Student: How does a binder grip a site where aromatic and aliphatic side chains lie among charges of both signs? The target is a CoA-binding domain-containing protein from Bacteroidota, and the binder is a nanobody.

Target sequence: METSNDKKLTVVLGASPNPERYSNMAVNRLKAKGHPVVAIGKRAATIGDTPVITDHPSLEKVDTVTMYLNPLAQKEYYDYILQLQPRRIIFNPGAENEELEQIAREHNIQPVEACTLVMLSTGQF

Starting nanobody: QLQLVESGGGLVQAGGSMRLSCAASRNSDIAIMGWHRQAPGKQRELVAKIGFDFTNYADSVKGRFTISRDNTKNTVYLQMNSLKVEDTAVYYCAASTFVDDGPYWGQGTQVTVSS

Predicted starting complex, target first:
Amino acid sequence: METSNDKKLTVVLGASPNPERYSNMAVNRLKAKGHPVVAIGKRAATIGDTPVITDHPSLEKVDTVTMYLNPLAQKEYYDYILQLQPRRIIFNPGAENEELEQIAREHNIQPVEACTLVMLSTGQF
Amino acid sequence: QLQLVESGGGLVQAGGSMRLSCAASRNSDIAIMGWHRQAPGKQRELVAKIGFDFTNYADSVKGRFTISRDNTKNTVYLQMNSLKVEDTAVYYCAASTFVDDGPYWGQGTQVTVSS
Repeated sequence: METSNDKKLTVVLGASPNPERYSNMAVNRLKAKGHPVVAIGKRAATIGDTPVITDHPSLEKVDTVTMYLNPLAQKEYYDYILQLQPRRIIFNPGAENEELEQIAREHNIQPVEACTLVMLSTGQF
Repeated sequence: QLQLVESGGGLVQAGGSMRLSCAASRNSDIAIMGWHRQAPGKQRELVAKIGFDFTNYADSVKGRFTISRDNTKNTVYLQMNSLKVEDTAVYYCAASTFVDDGPYWGQGTQVTVSS
């Protein structure tokens, strides 16, 4: 299995300092694979040496938003995601959101229903 | 909304074996399943957990217990071999979903190891 050499700036929405959460594992594995990560969560924290921030910074050339929030919690991020203009949004299992997926398509953002960890492990990220 | 149902507990002699099962009411958004235990007067502690591509065990059970998951049946198993009296506890199934909610717990099943 080959992995891409492209570094994909990835915003993790719903990042958690709890090592039992897949959003925590996603931050670590993205970094281990060489992808720059911005981790955004509900409370300021750290994941290894990566800060979990609560503000919504302007970022350039965001490739991927990986979604770890349920659809209700996603609503407060719609405007921010559109501001980021990522190439794609990965909706992890349980995060699927028809409303945001439609908004994404209308703004040329690719909605992807998949597990980010599986994509990283199989070279499909 | 996610329901976890344990089975397989009971009484066993030291040195014996026992297999616990935990069935989940759904599977599509479950990221990690595992087993914790709580002995009388003690805090609940991790025994074993299984994710997409990893397993973890408490040091006290390594080499004796094996966790496995049957994705077709939404079920996680704990095979417990070479049981010791100190393994006596209520064993709880636990699950975490991909999104930031939970964790979810089963009702618990008693395991009693007699000398």

Tutor: The structures and binding effects here are all computed estimates that need experimental confirmation. Numbering runs sequentially along each chain, without an antibody scheme.

All three binding loops take part at the start. In CDR1, Ala31 and Ile32 lie against target Tyr22. In CDR2, Phe52 covers target Val118 and Ser121, while Lys49 and Asp53 form salt bridges with target Glu20 and Arg29. In CDR3, Phe98 meets target Tyr22, Pro93 and Cys115, Val99 rests on target Tyr68 and Leu69, and Asp100 pairs with target Arg21.

Student: What's the predicted binding outcome of Phe52→Trp in the nanobody?

Tutor: No meaningful shift. The backbone hydrogen bond to target Tyr22 stays, and the larger ring keeps target Val118 while trading Ser121 for packing against Tyr22. Extra aromatic surface seems to add little, and the starting design remains the running best.

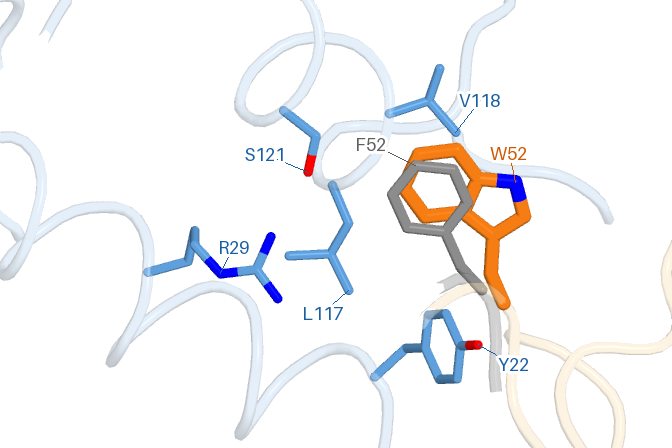
Phe52→Trp near target Tyr22, Val118 and Ser121, with the old side chain gray, the new one orange and target residues blue. These views use one predicted model apiece and draw its polar contacts as dashes; a bond that most other predictions lack is treated as absent in the text.

Student: Does Ser28→Glu with Phe52→Met weaken binding?

Tutor: No, predicted binding looks unaffected, and neither mutation is kept. Position 28 in CDR1 only grazes target Pro93 either way. Met52 lies against target Tyr22 and Val118, though binder positions 31 and 52 lose their backbone hydrogen bonds to Tyr22.

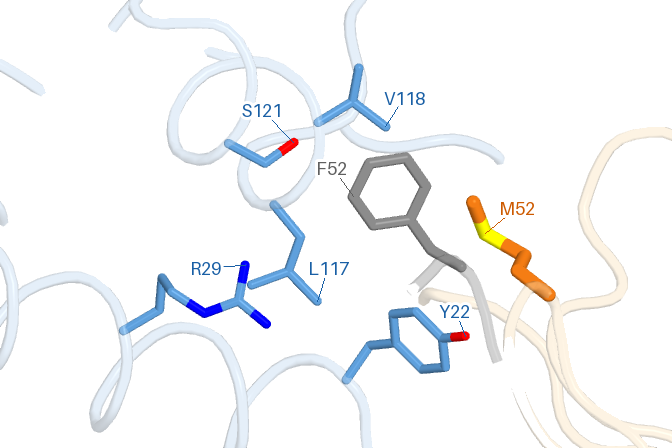
Phe52→Met near target Tyr22, Leu117 and Val118.

Student: Is the Gly102→Gln variant predicted to improve on the running best?

Tutor: Yes, an improvement, and it is carried forward. Gly102 in CDR3 brushes target Arg21, while glutamine has no lasting contact. However, binder Thr97, Phe98 and Asp100 gain backbone hydrogen bonds to Arg21, as Asp100 gives up its salt bridge and its backbone bond to target Tyr68. Replacing a flexible glycine may favor a different loop shape.

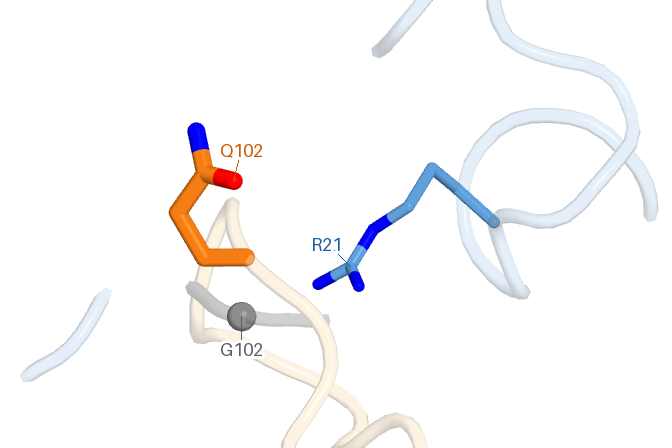
Gly102→Gln with target Arg21.

Student: What's the expected outcome of Ala31→Phe with Lys49→His?

Tutor: A large reduction, with no reliable bound arrangement. Ala31 in the running best touches target Tyr22 and hydrogen-bonds to it through the backbone, while Lys49 pairs with target Glu20. A phenyl ring may crowd Tyr22, but either mutation could be responsible.

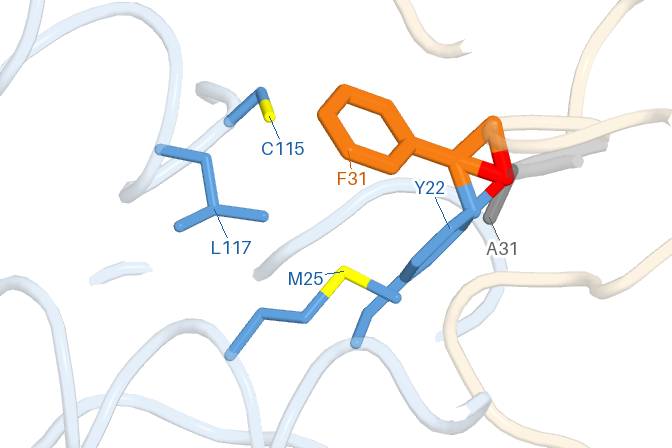
Ala31→Phe with target Tyr22, Met25, Cys115 and Leu117.

Student: Does Asp29→Gly with Phe98→Lys weaken binding?

Tutor: Yes, predicted binding falls sharply, and the nanobody cannot be placed with confidence. Both original residues touch target Pro93, and Phe98 also meets target Tyr22 and Cys115. Lysine's charge plausibly suits that nonpolar patch poorly, though glycine could also loosen CDR1.

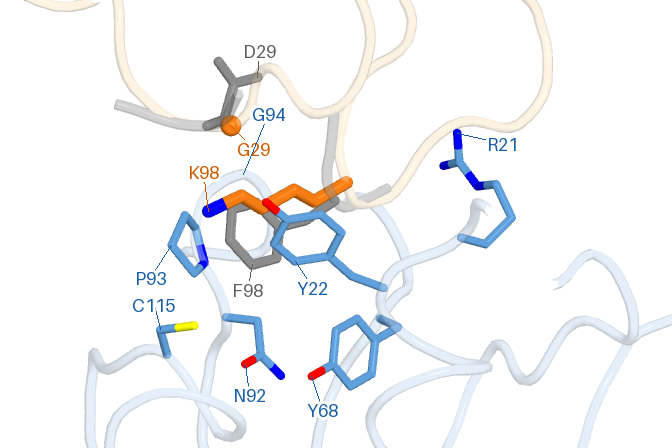
Phe98→Lys and Asp29→Gly with target Tyr22, Pro93 and Cys115.

Student: Is Lys49→Val predicted to beat the running best?

Tutor: No, a large step backward. Valine cannot make lysine's salt bridge to target Glu20. With no dependable model of the complex, though, the cause could as easily be the short, branched, nonpolar side chain as the missing charge.

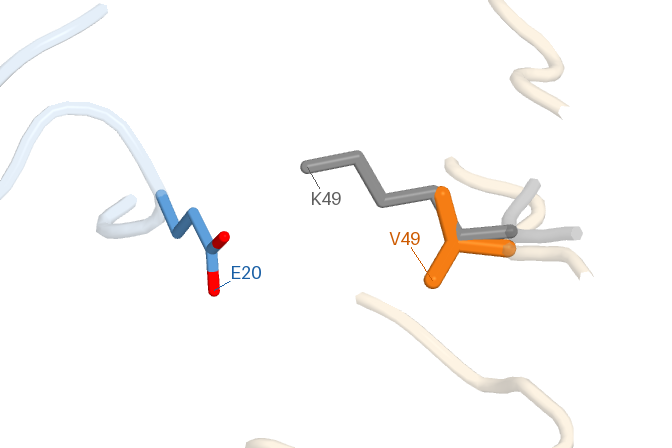
Lys49→Val with target Glu20.

Student: What's the computed outcome of Phe52→Val with Phe98→Tyr?

Tutor: An improvement, and both join the running best. Val52 keeps target Tyr22 and Val118 while letting go of Leu117 and Ser121. Tyr98 adds a hydroxyl but retains the same packing and the backbone bond to target Arg21. These contacts don't explain the gain or show which mutation supplies it.

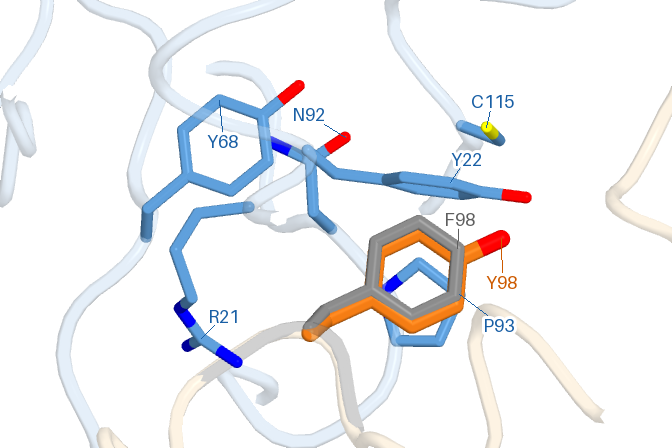
Phe98→Tyr among target Arg21, Tyr22, Pro93 and Cys115.

Student: Does Asp101→Ile weaken binding?

Tutor: Yes, severely in the prediction, which finds no trustworthy placement. Asp101 in CDR3 hardly reaches target Arg21, so direct contact doesn't account for this. An acid may suit the nearby positive charge or help shape the loop.

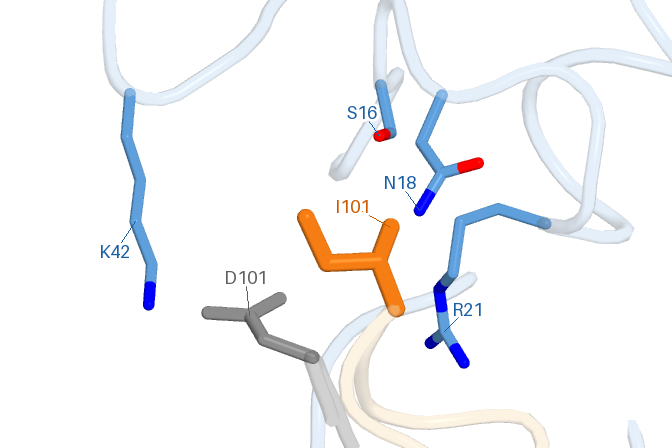
Asp101→Ile, laid onto the earlier design's pose, with target Ser16, Asn18, Arg21 and Lys42.

Student: Is Tyr98→Met with Val99→Thr expected to be an improvement?

Tutor: No, a step backward. Met98 loses target Cys115, while Thr99 adds target Asn70 and Ala95. Despite other new contacts, target Tyr22 loses its hydrogen bonds to the backbone of binder Ala31 and Val52, and its packing with Ile32. The ring at 98 may help seat Tyr22, although this pair doesn't isolate it.

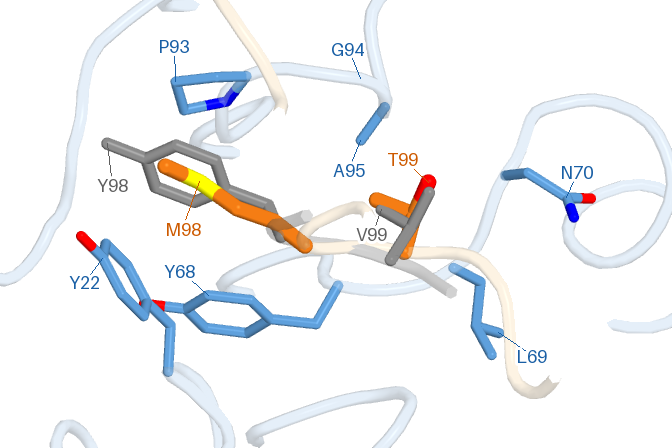
Val99→Thr and Tyr98→Met with target Tyr22, Tyr68, Asn70 and Pro93.

Student: What's the predicted outcome of Ser28→Tyr with Thr97→Trp?

Tutor: A large reduction, leaving the binding geometry uncertain. Ser28 only skims target Pro93, and Thr97 bonds to target Arg21 through its backbone. Either bulky replacement might distort its loop.

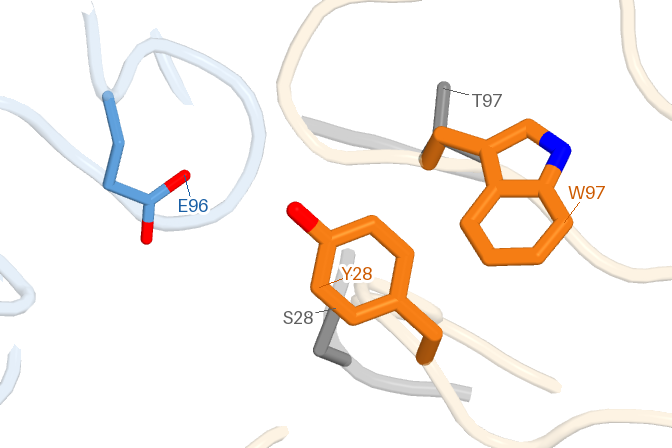
Thr97→Trp and Ser28→Tyr with target Glu96.

Student: Does Ile32→Leu with Thr97→Ala weaken binding?

Tutor: Yes, it is predicted to. Ala97 preserves the backbone bond to target Arg21, but Leu32 scarcely reaches target Tyr22, where isoleucine packs. Branching near the backbone may matter at 32, though a cost from alanine can't be excluded.

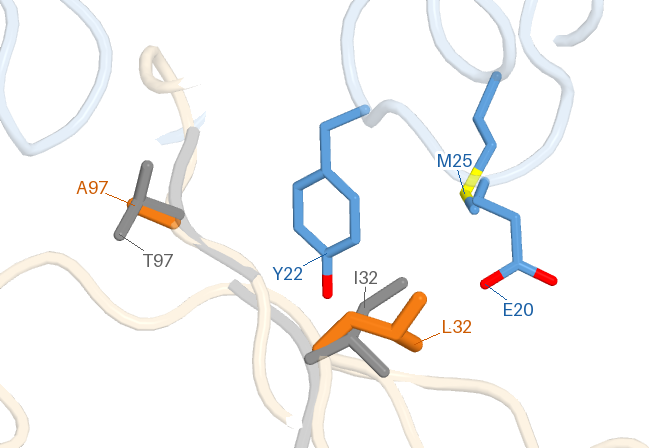
Ile32→Leu and Thr97→Ala with target Glu20, Tyr22 and Met25.

Student: Is the Asp53→Ile variant predicted to improve on the running best?

Tutor: No, a large step backward. Aspartate makes a salt bridge with target Arg29 and a hydrogen bond to target Ser121. Isoleucine can make neither and offers only glancing contact with them and target Leu117, which probably explains the loss.

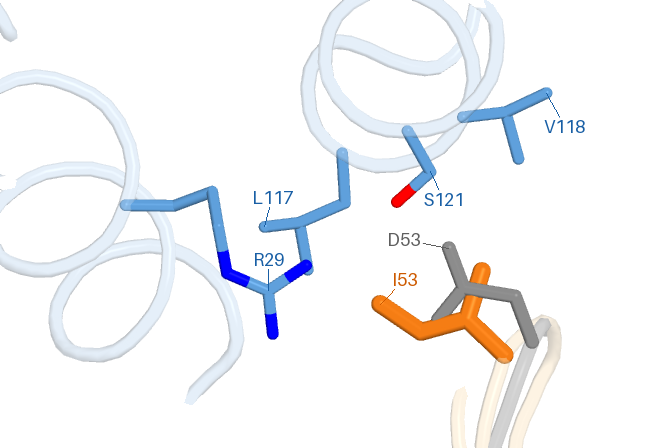
Asp53→Ile near target Arg29, Leu117 and Ser121.

Student: What's the modelled outcome of Ala31→Phe with Val99→Thr?

Tutor: A large reduction, and no convincing complex emerges. In the running best, Ala31 sits against target Tyr22, and Val99 against target Tyr68, Leu69 and Gly94. Both variants containing Phe31 fare this badly, whereas Thr99 still meets the target alongside Met98. That casts suspicion on bulk at 31 without isolating it.

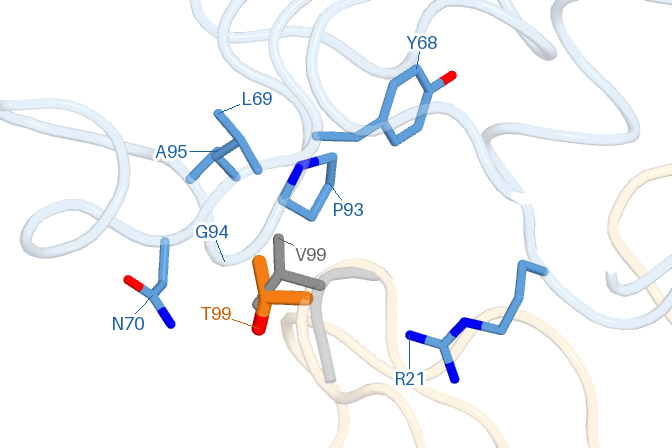
Val99→Thr with target Tyr68, Leu69, Asn70 and Gly94.

Student: Does Val52→Met weaken binding?

Tutor: Yes, in the prediction it does, so valine stays. Methionine reaches target Leu117 as well as Tyr22 and Val118, but binder Asp53 loses its bond to target Ser121, and binder Phe54 comes off Tyr22. The longer chain seems to gain contact at its neighbors' expense.

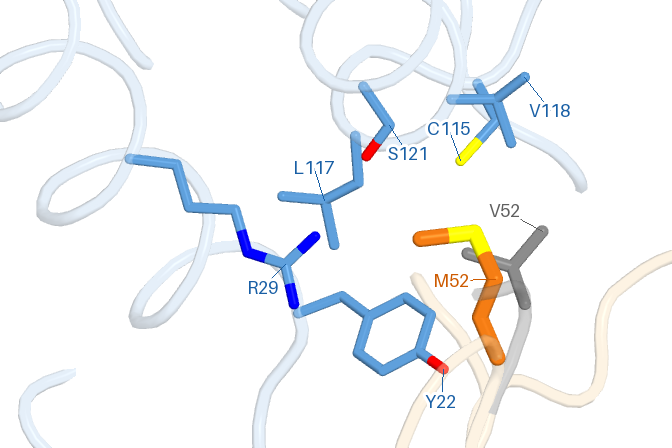
Val52→Met near target Tyr22, Leu117, Val118 and Ser121.

Student: Is the Lys49→Asp variant predicted to improve on the running best?

Tutor: No, roughly equal, and lysine stays. The salt bridge to target Glu20 disappears, and aspartate makes no persistent contact in its place. So that bridge looks dispensable, and valine's trouble here more likely lies in its shape or nonpolar character.

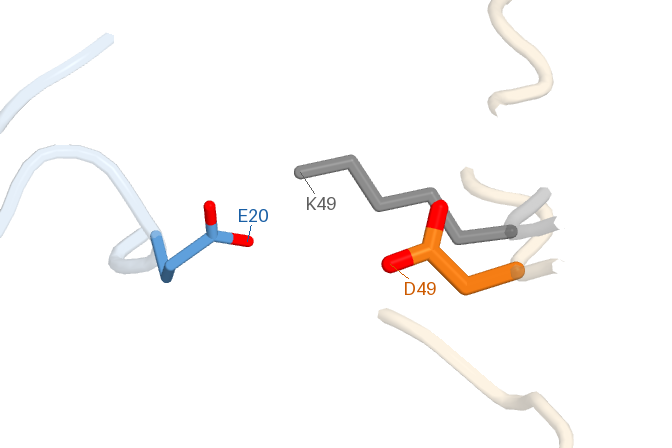
Lys49→Asp with target Glu20.

Student: What's the expected outcome of Ser96→Gly with Val99→Thr?

Tutor: An improvement, and both CDR3 mutations are carried forward. Ser96 only brushes target Arg21, and glycine has no regular partner. Thr99 keeps target Tyr68 and Leu69 and exchanges Gly94 for Asn70 and Ala95. Binder Tyr98 gains target Tyr68 and Asn92, and binder Asp101 forms a salt bridge with Arg21, while binder Thr97 loses its backbone bond there. Since the other Thr99 variants do worse, glycine may let the loop settle in a way that suits threonine, but neither mutation can take sole credit.

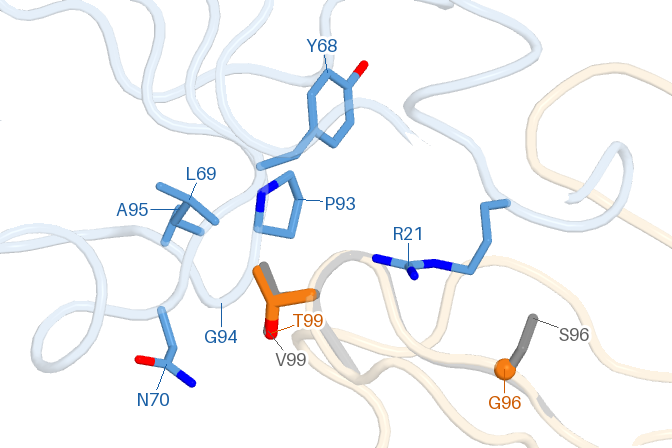
Val99→Thr and Ser96→Gly with target Arg21, Tyr68, Leu69, Asn70 and Ala95.

Student: Does Asp100→Glu weaken binding?

Tutor: No, it strengthens predicted binding and is kept. Position 100 makes the same backbone bond to target Arg21, with the same charge on a side chain one carbon longer. Binder Asp101 gains a hydrogen bond to target Ser16 but loses a salt bridge with target Lys42, and binder Thr99 leaves target Asn70. The loop may adjust a little, though these trades don't clearly explain the gain.

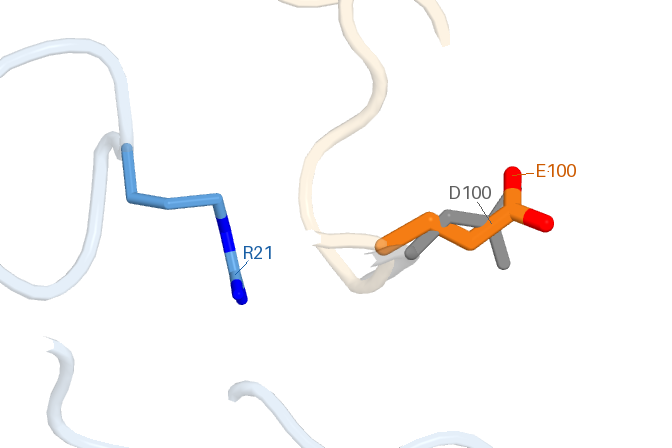
Asp100→Glu with target Arg21.

Student: Which design comes out best overall?

Tutor: That last variant, which is predicted to bind far better than the start, with a confidently modelled interface. It carries Phe52→Val, Ser96→Gly, Phe98→Tyr, Val99→Thr, Asp100→Glu and Gly102→Gln.

Final nanobody: QLQLVESGGGLVQAGGSMRLSCAASRNSDIAIMGWHRQAPGKQRELVAKIGVDFTNYADSVKGRFTISRDNTKNTVYLQMNSLKVEDTAVYYCAAGTYTEDQPYWGQGTQVTVSS

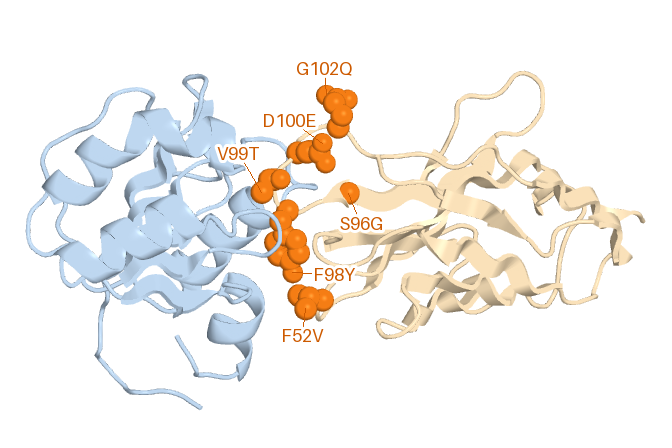
The whole final complex, with the target pale blue, the binder pale orange and the side chains that differ from the start as orange spheres.

Student: So what does this target want from a binder?

Tutor: The predictions favor surrounding target Tyr22 with a small Ala31, branched Ile32 and Val52, and the rings of Phe54 and Tyr98, the last also covering target Pro93 and Cys115. They favor acids facing the target's arginines, with binder Asp53 at Arg29 and binder Asp101 at Arg21. In CDR3, the backbone of Tyr98 and Glu100 also holds target Arg21, and Thr99 rests on target Tyr68 and Leu69. Gln102, and Gly96 paired with Thr99, seem to help through loop shape. Binder position 49 accepts either lysine or aspartate.

The predictions argue against branched nonpolar side chains at binder positions 49, 53 and 101, and against lengthening Val52 to methionine. Less certainly, because those mutations come in pairs, they also disfavor large rings at 28, 31 or 97, leucine at 32, and giving up the aromatic ring at 98.